Our target was a restriction endonuclease domain-containing protein from Cyanobacteriota, and the sequence used may be just one domain of it. The site was a patch of helices and loops, rich in acidic side chains with hydrophobic ones among them. The binder was a nanobody.

Target sequence: MQLSATEAQQIALEFLLQDWNIPDAISDWFVVISSRLMGQYWYIVEIGIAGLPDRWYIQVYDTGECDPNYTFVSPIKSTEIDTDLGEFPAIIAEVLSSERNSR

Starting nanobody: QVQLQESGGGLVQAGGSLRLSCAASGSISSISRTDWDRQAPGKQRELVATIFKKGLTLYADSVKGRFTISRDNAKNTVYLQMNSLKPEDTAVYYCNAKVRRRHGPDDEYWGQGTQVTVSS

Backbone model:
Amino acid sequence: MQLSATEAQQIALEFLLQDWNIPDAISDWFVVISSRLMGQYWYIVEIGIAGLPDRWYIQVYDTGECDPNYTFVSPIKSTEIDTDLGEFPAIIAEVLSSERNSR
Amino acid sequence: QVQLQESGGGLVQAGGSLRLSCAASGSISSISRTDWDRQAPGKQRELVATIFKKGLTLYADSVKGRFTISRDNAKNTVYLQMNSLKPEDTAVYYCNAKVRRRHGPDDEYWGQGTQVTVSS
């Protein structure tokens, strides 16, 4: 199978939302930043939260499967209390605190 | 737990059509994608078509334009409409449902398989 960039972006976004069980009502906080075809076989899709520097990098294979061992990168070091997350929905803050701590 | 039951296989002449059905029961709301795979004798199983929970569909190059995957949410059934069948499409066809797990490989559930035989 060959994926289009649009298909790869949709697959990666849905994978991340399902991985964290994100309710539909807050799914729009997650945005695709970019995608890149790697080695002619799969995509790397970059996903973030608007207004934050945190990034997920998710491999999408030509079968539509995603690597569950995606990369998360943030310039912000997490603590149990992340003051930059106070304006965000509680689930978003929870996801980012968890990702920032698991590095 | 997800249970899948396939039906609709059979013998058909080249150029003919068949529609396979995959009825799902159990914890079906957790299914992230449903696949049709096929395996011919002596060959590796191959992915034929996929439908994702949100409706995106993907097809193997060998079946694009001939096969259509679809879903009836009221009946919890995924279909594979197979048109313009060729002898090379002869295989056992399997329905496969995938359920996402946090930071791990998906849980997979398989149907029993249904035979499709295309005579020349």

Every structure and outcome here was computed, and none was checked by experiment. Residues are numbered sequentially along each chain, with no antibody numbering scheme.

In the starting model, the nanobody's CDR2 lay against the target's Met1, Leu3, Ile11 and Glu14, while CDR3 covered Phe15, Gln18, Asp19 and Trp20. CDR1 and the framework met the target's loop around Thr63. Each step swapped one or more nanobody residues and was compared with the baseline, the best design up to that point.

We began with Lys98 to Arg, in CDR3, where the lysine only grazed the target's Glu65. What this did to predicted binding was essentially nothing, and the baseline stayed. The arginine packed against Glu65 and formed a salt bridge with it, and the binder's Glu108 no longer sat close to that like charge. The contacts looked favorable, so they did not explain the tie.

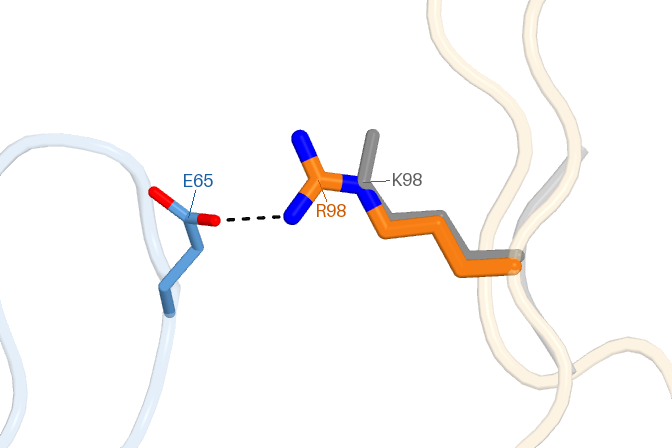
Lys98 to Arg beside the target's Glu65, with the old side chain in gray, the new one in orange and target residues in blue. Only one of the repeated predictions is pictured each time, with dashes for its possible hydrogen bonds; the discussion ignores those that don't recur across predictions.

Next came Arg100 to His, also in CDR3. The arginine had rested on the target's Phe15 and Gln18 and made a salt bridge with Asp19. Against the baseline, the variant won on predicted affinity and was carried forward. Histidine kept that packing, extended it to Asp19, and hydrogen-bonded to the aspartate's side chain and backbone. The binder's Leu58 also picked up the target's Glu7. A compact polar ring probably fitted here well enough to outweigh the lost charge pair.

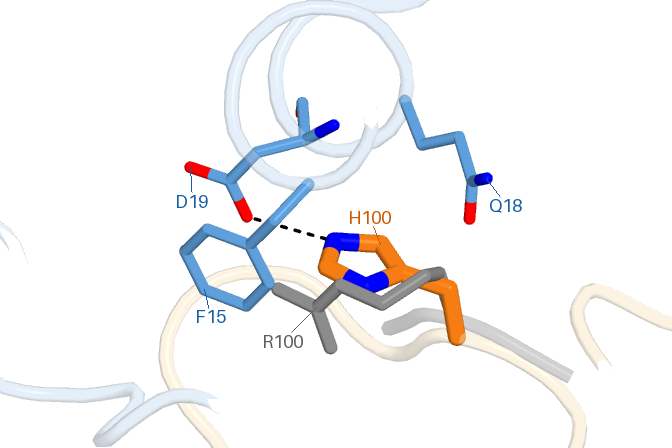
Arg100 to His, with the target's Phe15, Gln18 and Asp19.

Step three was Lys54 to Tyr, in CDR2. The lysine lay against the target's Glu14 and paired with Asp24. Predicted affinity fell sharply, and the swap was dropped. The variant could not be placed on the target with confidence, so any explanation is tentative, but it had given up a positive charge beside acidic neighbors.

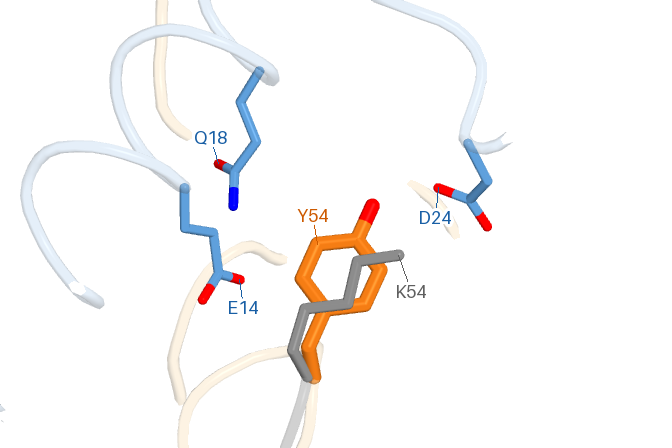
Lys54 to Tyr, with the variant laid onto the earlier design's pose near the target's Glu14, Gln18 and Asp24.

Nearby in CDR2 we tried Leu56 to Phe, replacing a side chain that packed on the target's Ile11. The predicted effect was to reduce binding, so leucine stayed. Phenylalanine still met Ile11 and reached Glu14 as well. Perhaps the flat ring suited Ile11 less well than a branched aliphatic chain did.

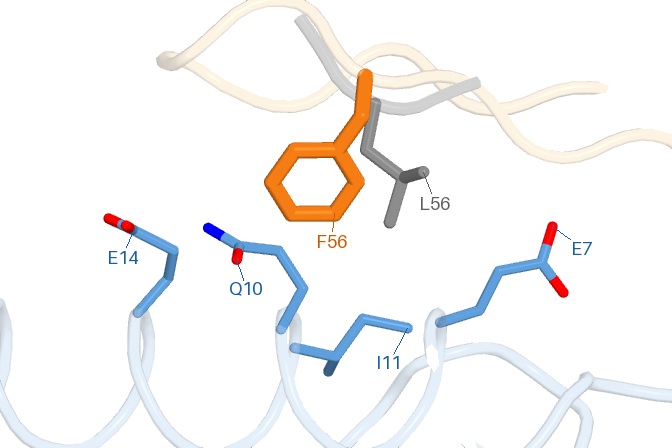
Leu56 to Phe, with the target's Glu7, Gln10, Ile11 and Glu14.

Back in CDR3, the swap was His103 to Arg. The histidine had only brushed the target's Asp19, Pro68 and Tyr70. This variant beat the baseline on predicted affinity and replaced it. Arginine packed on Tyr70 and formed a salt bridge with the target's Glu99, while its backbone hydrogen-bonded to Asp19. Its length probably let it lie against the tyrosine and still deliver a charge to the glutamate.

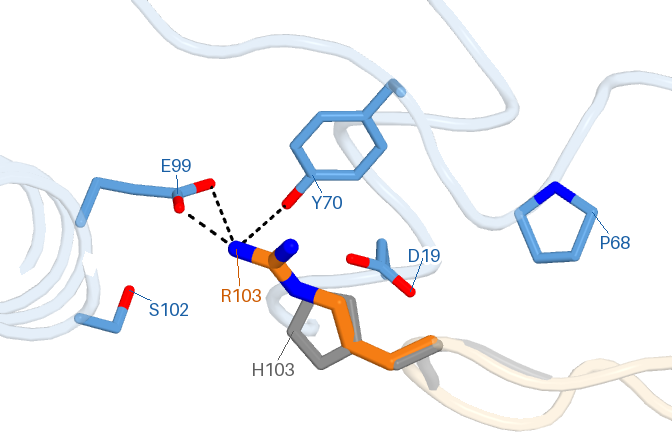
His103 to Arg, with the target's Asp19, Pro68, Tyr70 and Glu99.

Step six combined Lys98 to Arg with Gly104 to Ala, both in CDR3. The lysine had slight contact with the target's Glu65, as did the glycine with Pro68. Predicted affinity increased, and both swaps entered the baseline. Arg98 again packed and paired with Glu65, and the binder's Glu108 was again clear of that acid. Ala104 still only skimmed Pro68, though it may have stiffened the loop. Arg98 alone had tied on an earlier baseline and Ala104 was never tried alone, so the credit belonged to the pair.

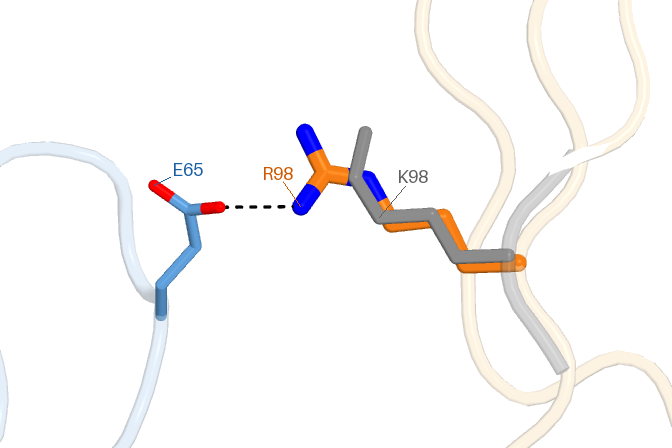
Lys98 to Arg, with the target's Glu65.

We then paired Lys54 to Leu with Arg103 to Gly. Lys54 had engaged the target's Glu14 and Asp24. Arg103 held Asp19, Tyr70 and Glu99, by now with a hydrogen bond to the backbone of Tyr70 too. Together the swaps reduced predicted binding greatly, and neither was kept. Leucine retained the packing on Glu14, while glycine made only faint contact with Asp19, Pro68 and Asn69. Losing the salt bridges at both positions was the likely cause, though their shares could not be separated.

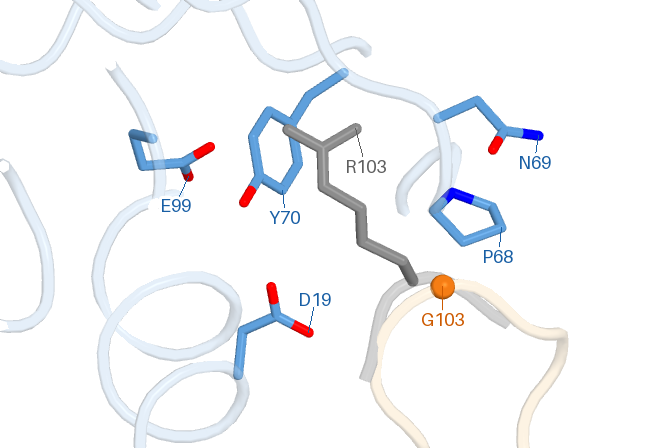
Arg103 to Gly, with the target's Asp19, Pro68, Asn69, Tyr70 and Glu99.

In CDR1 we turned to Arg33 to Lys. The arginine hydrogen-bonded to the backbone of the target's Thr63 and Gly64. The variant lost heavily on predicted affinity and was set aside. Lysine hardly touched those residues or Glu65, and the binder's Arg98 lost its packing on Glu65. Since the charge was unchanged, what mattered was probably arginine's reach and its broad, hydrogen-donating guanidinium group.

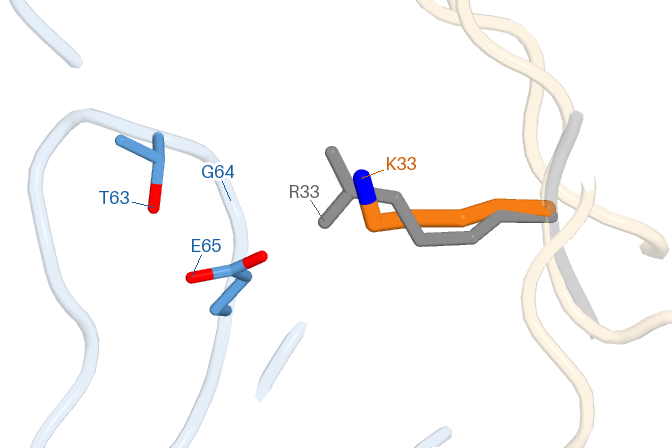
Arg33 to Lys, with the target's Thr63, Gly64 and Glu65.

Step nine was Arg103 to His, restoring the original residue in place of the link to the target's Asp19, Tyr70 and Glu99. Predicted affinity decreased, and arginine remained. This time histidine packed on Tyr70 and hydrogen-bonded to it, but the Glu99 salt bridge and the bond to Asp19 were gone. Contact with the tyrosine was apparently not enough.

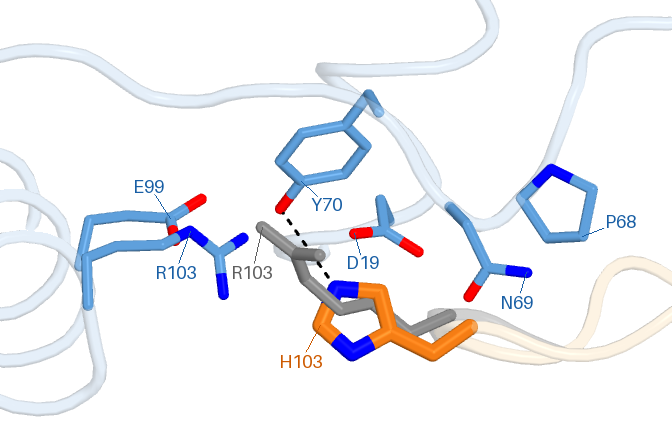
Arg103 to His, with the target's Asp19, Pro68, Asn69, Tyr70 and Glu99.

Next were Ser32 to Tyr, in CDR1, and Leu56 to Tyr. The serine grazed the target's Gln18, and the leucine sat on Ile11. Their predicted effect was weaker binding, so the baseline held. Tyr32 packed on Gln18 and Tyr56 on Gln10 and Ile11, but the binder's Phe52 came off the target's Gly64. The added bulk may have nudged the interface out of register. That would agree with the phenylalanine result at 56, although either tyrosine could have contributed.

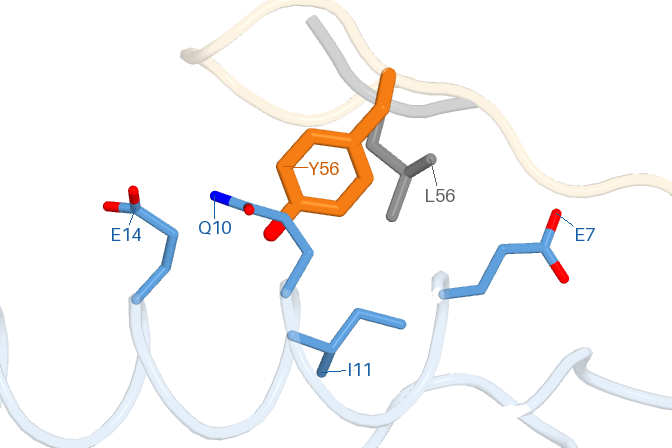
Leu56 to Tyr, with the target's Glu7, Gln10, Ile11 and Glu14.

Another step joined Ser32 to Val with Leu58 to Lys, in CDR2. Ser32 was just within reach of the target's Gln18, while Leu58 lay on Met1 and Leu3. The variant lost to the baseline on predicted affinity and was discarded. Valine packed on Gln18. Lysine kept leucine's contacts, packed and paired with Glu7, and hydrogen-bonded to the backbone of Gln2. However, the binder's Arg33 and Phe52 lost Gly64, its Leu47 lost Thr63, and its Glu108 again came near Glu65. The pair seemed to gain contacts at the expense of its grip on that target loop.

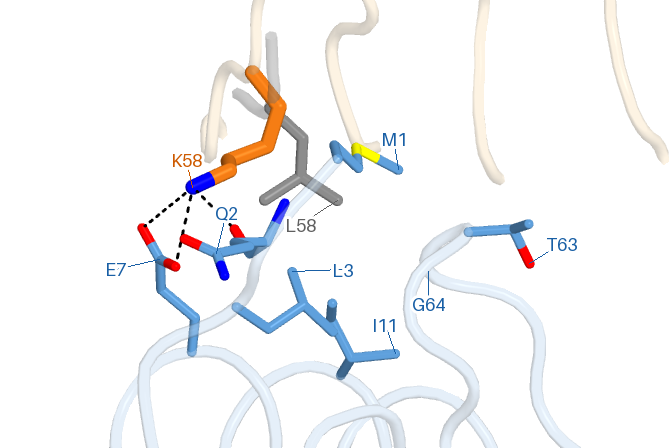
Leu58 to Lys, with the target's Met1, Gln2, Leu3, Glu7, Ile11, Thr63 and Gly64.

Step twelve combined Phe52 to Tyr, in CDR2, with Arg103 to Leu. Phe52 packed on the target's Ile11 and Gly64, and Arg103 spanned Asp19, Tyr70 and Glu99. Predicted affinity went down, and both swaps were dropped. Tyr52 stayed on Ile11 and traded packing on Gly64 for a hydrogen bond to its backbone. Leu103 kept only the packing on Tyr70, and the binder's Glu108 approached Glu65. Losing arginine's polar contacts plausibly hurt, as before, which left the tyrosine's own effect unknown.

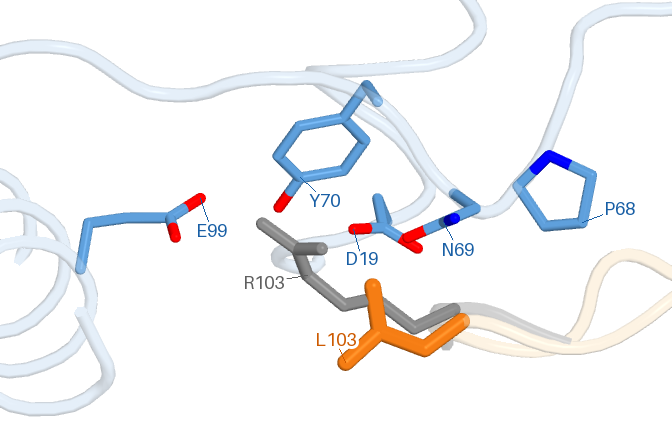
Arg103 to Leu, with the target's Asp19, Pro68, Asn69, Tyr70 and Glu99.

Then came Leu56 to Lys, again replacing a residue that rested on the target's Ile11. This cut predicted binding severely, and leucine was retained. Lysine left Ile11 to pack and form a salt bridge with Glu7, while the binder's Lys54 lost its packing on Glu14. Even on this acidic surface, a new charge pair seemed a poor exchange for a well-matched hydrophobic contact.

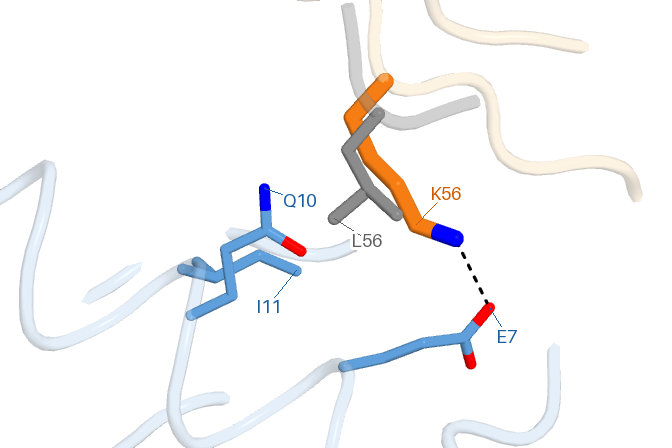
Leu56 to Lys, with the target's Glu7, Gln10 and Ile11.

We next tried Ser32 to Asp, where the serine had only a glancing contact with the target's Gln18. The variant lost by a wide margin on predicted affinity and went no further. Aspartate found no stable partner, the nanobody shifted on the target, and its Arg102 lost the salt bridge to Asp19. Repulsion from the acidic site was a plausible reason, and it would explain how a lightly engaged position could matter so much.

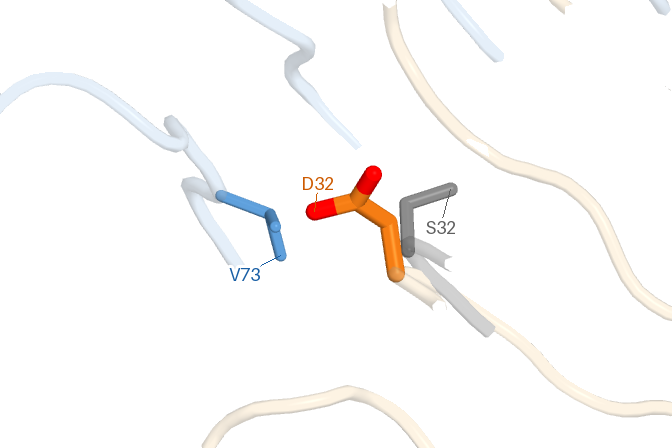
Ser32 to Asp, with the old binder laid onto the new pose and the target's Val73 drawn.

Step fifteen was Lys54 to His, at the position that met the target's Glu14 and Asp24. Predicted affinity decreased, so lysine stayed. Histidine packed on Glu14 but made no salt bridge with Asp24. Being shorter and mostly uncharged, it probably lacked what tyrosine and leucine had also lacked, a positive charge that could reach the aspartate.

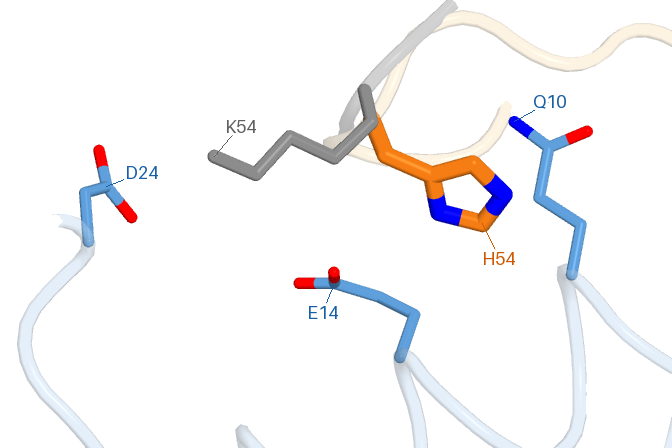
Lys54 to His, with the target's Gln10, Glu14 and Asp24.

We also combined Leu58 to Ile with Arg102 to Ser, in CDR3. Leu58 covered the target's Met1 and Leu3. Arg102 packed on Asp19 and Trp20, paired with Asp19 and hydrogen-bonded to Tyr70. The predicted result was reduced binding, and the baseline stood. Isoleucine preserved leucine's contacts, whereas serine managed only a hydrogen bond to the backbone of Asp19, with the binder's Arg103 gaining one to Tyr70. The missing arginine was the likelier cause, though neither swap was tested alone.

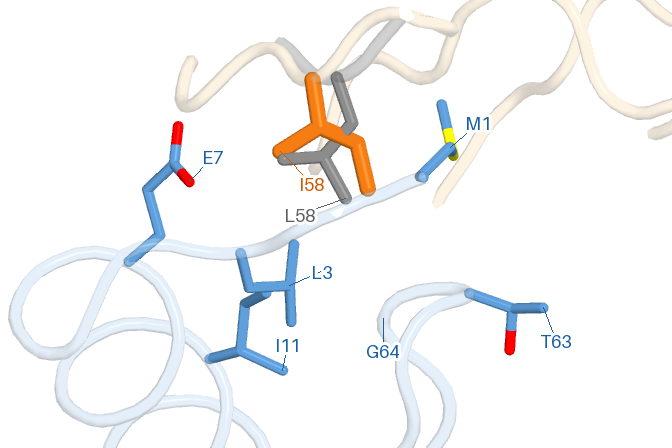
Leu58 to Ile, with the target's Met1, Leu3, Glu7, Ile11, Thr63 and Gly64.

Returning to CDR1, we tried Arg33 to Leu, replacing the residue bonded to the backbone of the target's Thr63 and Gly64. The variant lost badly on predicted affinity and was not kept. Leucine made no lasting contact. The binder's His100 also lost its bond to the backbone of Asp19, although Leu56 gained packing on Gln10. As with lysine, the likely problem was the loss of arginine's hydrogen bonds, which a leucine side chain cannot supply.

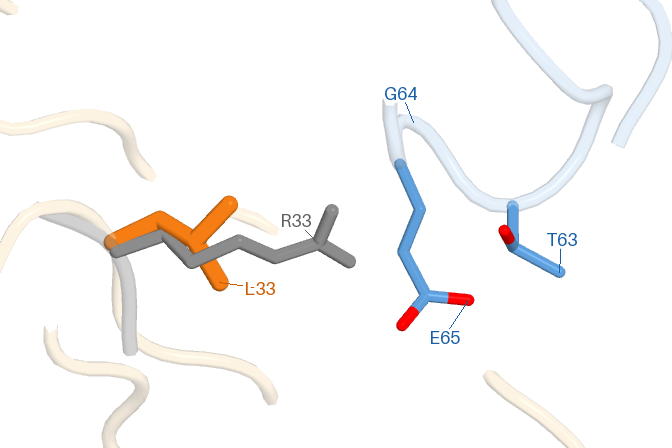
Arg33 to Leu, with the target's Thr63, Gly64 and Glu65.

The best design overall was therefore the one from step six, carrying Lys98 to Arg, Arg100 to His, His103 to Arg and Gly104 to Ala, all in CDR3. Its interface was modelled with confidence, and its predicted binding was far better than that of the starting nanobody.

Final nanobody: QVQLQESGGGLVQAGGSLRLSCAASGSISSISRTDWDRQAPGKQRELVATIFKKGLTLYADSVKGRFTISRDNAKNTVYLQMNSLKPEDTAVYYCNARVHRRRAPDDEYWGQGTQVTVSS

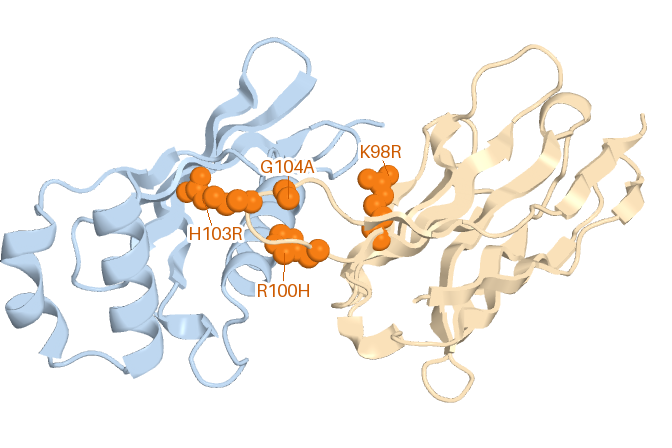
The whole final complex, with the target in pale blue, the binder in pale orange and the side chains that differ from the start as orange spheres.

So what did this target want from a binder? The predictions favored arginine at nanobody position 33 to hold the backbone of the target's Thr63 and Gly64, lysine at 54 to reach Asp24, and arginine at 103 to span Tyr70 and Glu99. At 100 they preferred histidine, fitted against Phe15, Gln18 and Asp19. With evidence only from paired swaps, they also favored Arg102 on Asp19 and Trp20, and Arg98 at Glu65 together with Ala104.

Beside those polar contacts, the models favored hydrophobic cover for the target's Met1, Leu3 and Ile11, supplied by the binder's Leu47, Phe52, Leu56 and Leu58. Of these, only Leu56 was tested on its own. The predictions argued against an aromatic ring or lysine at 56, an acid at 32, and any new contact that came at the cost of the hold on the target's Thr63 and Gly64.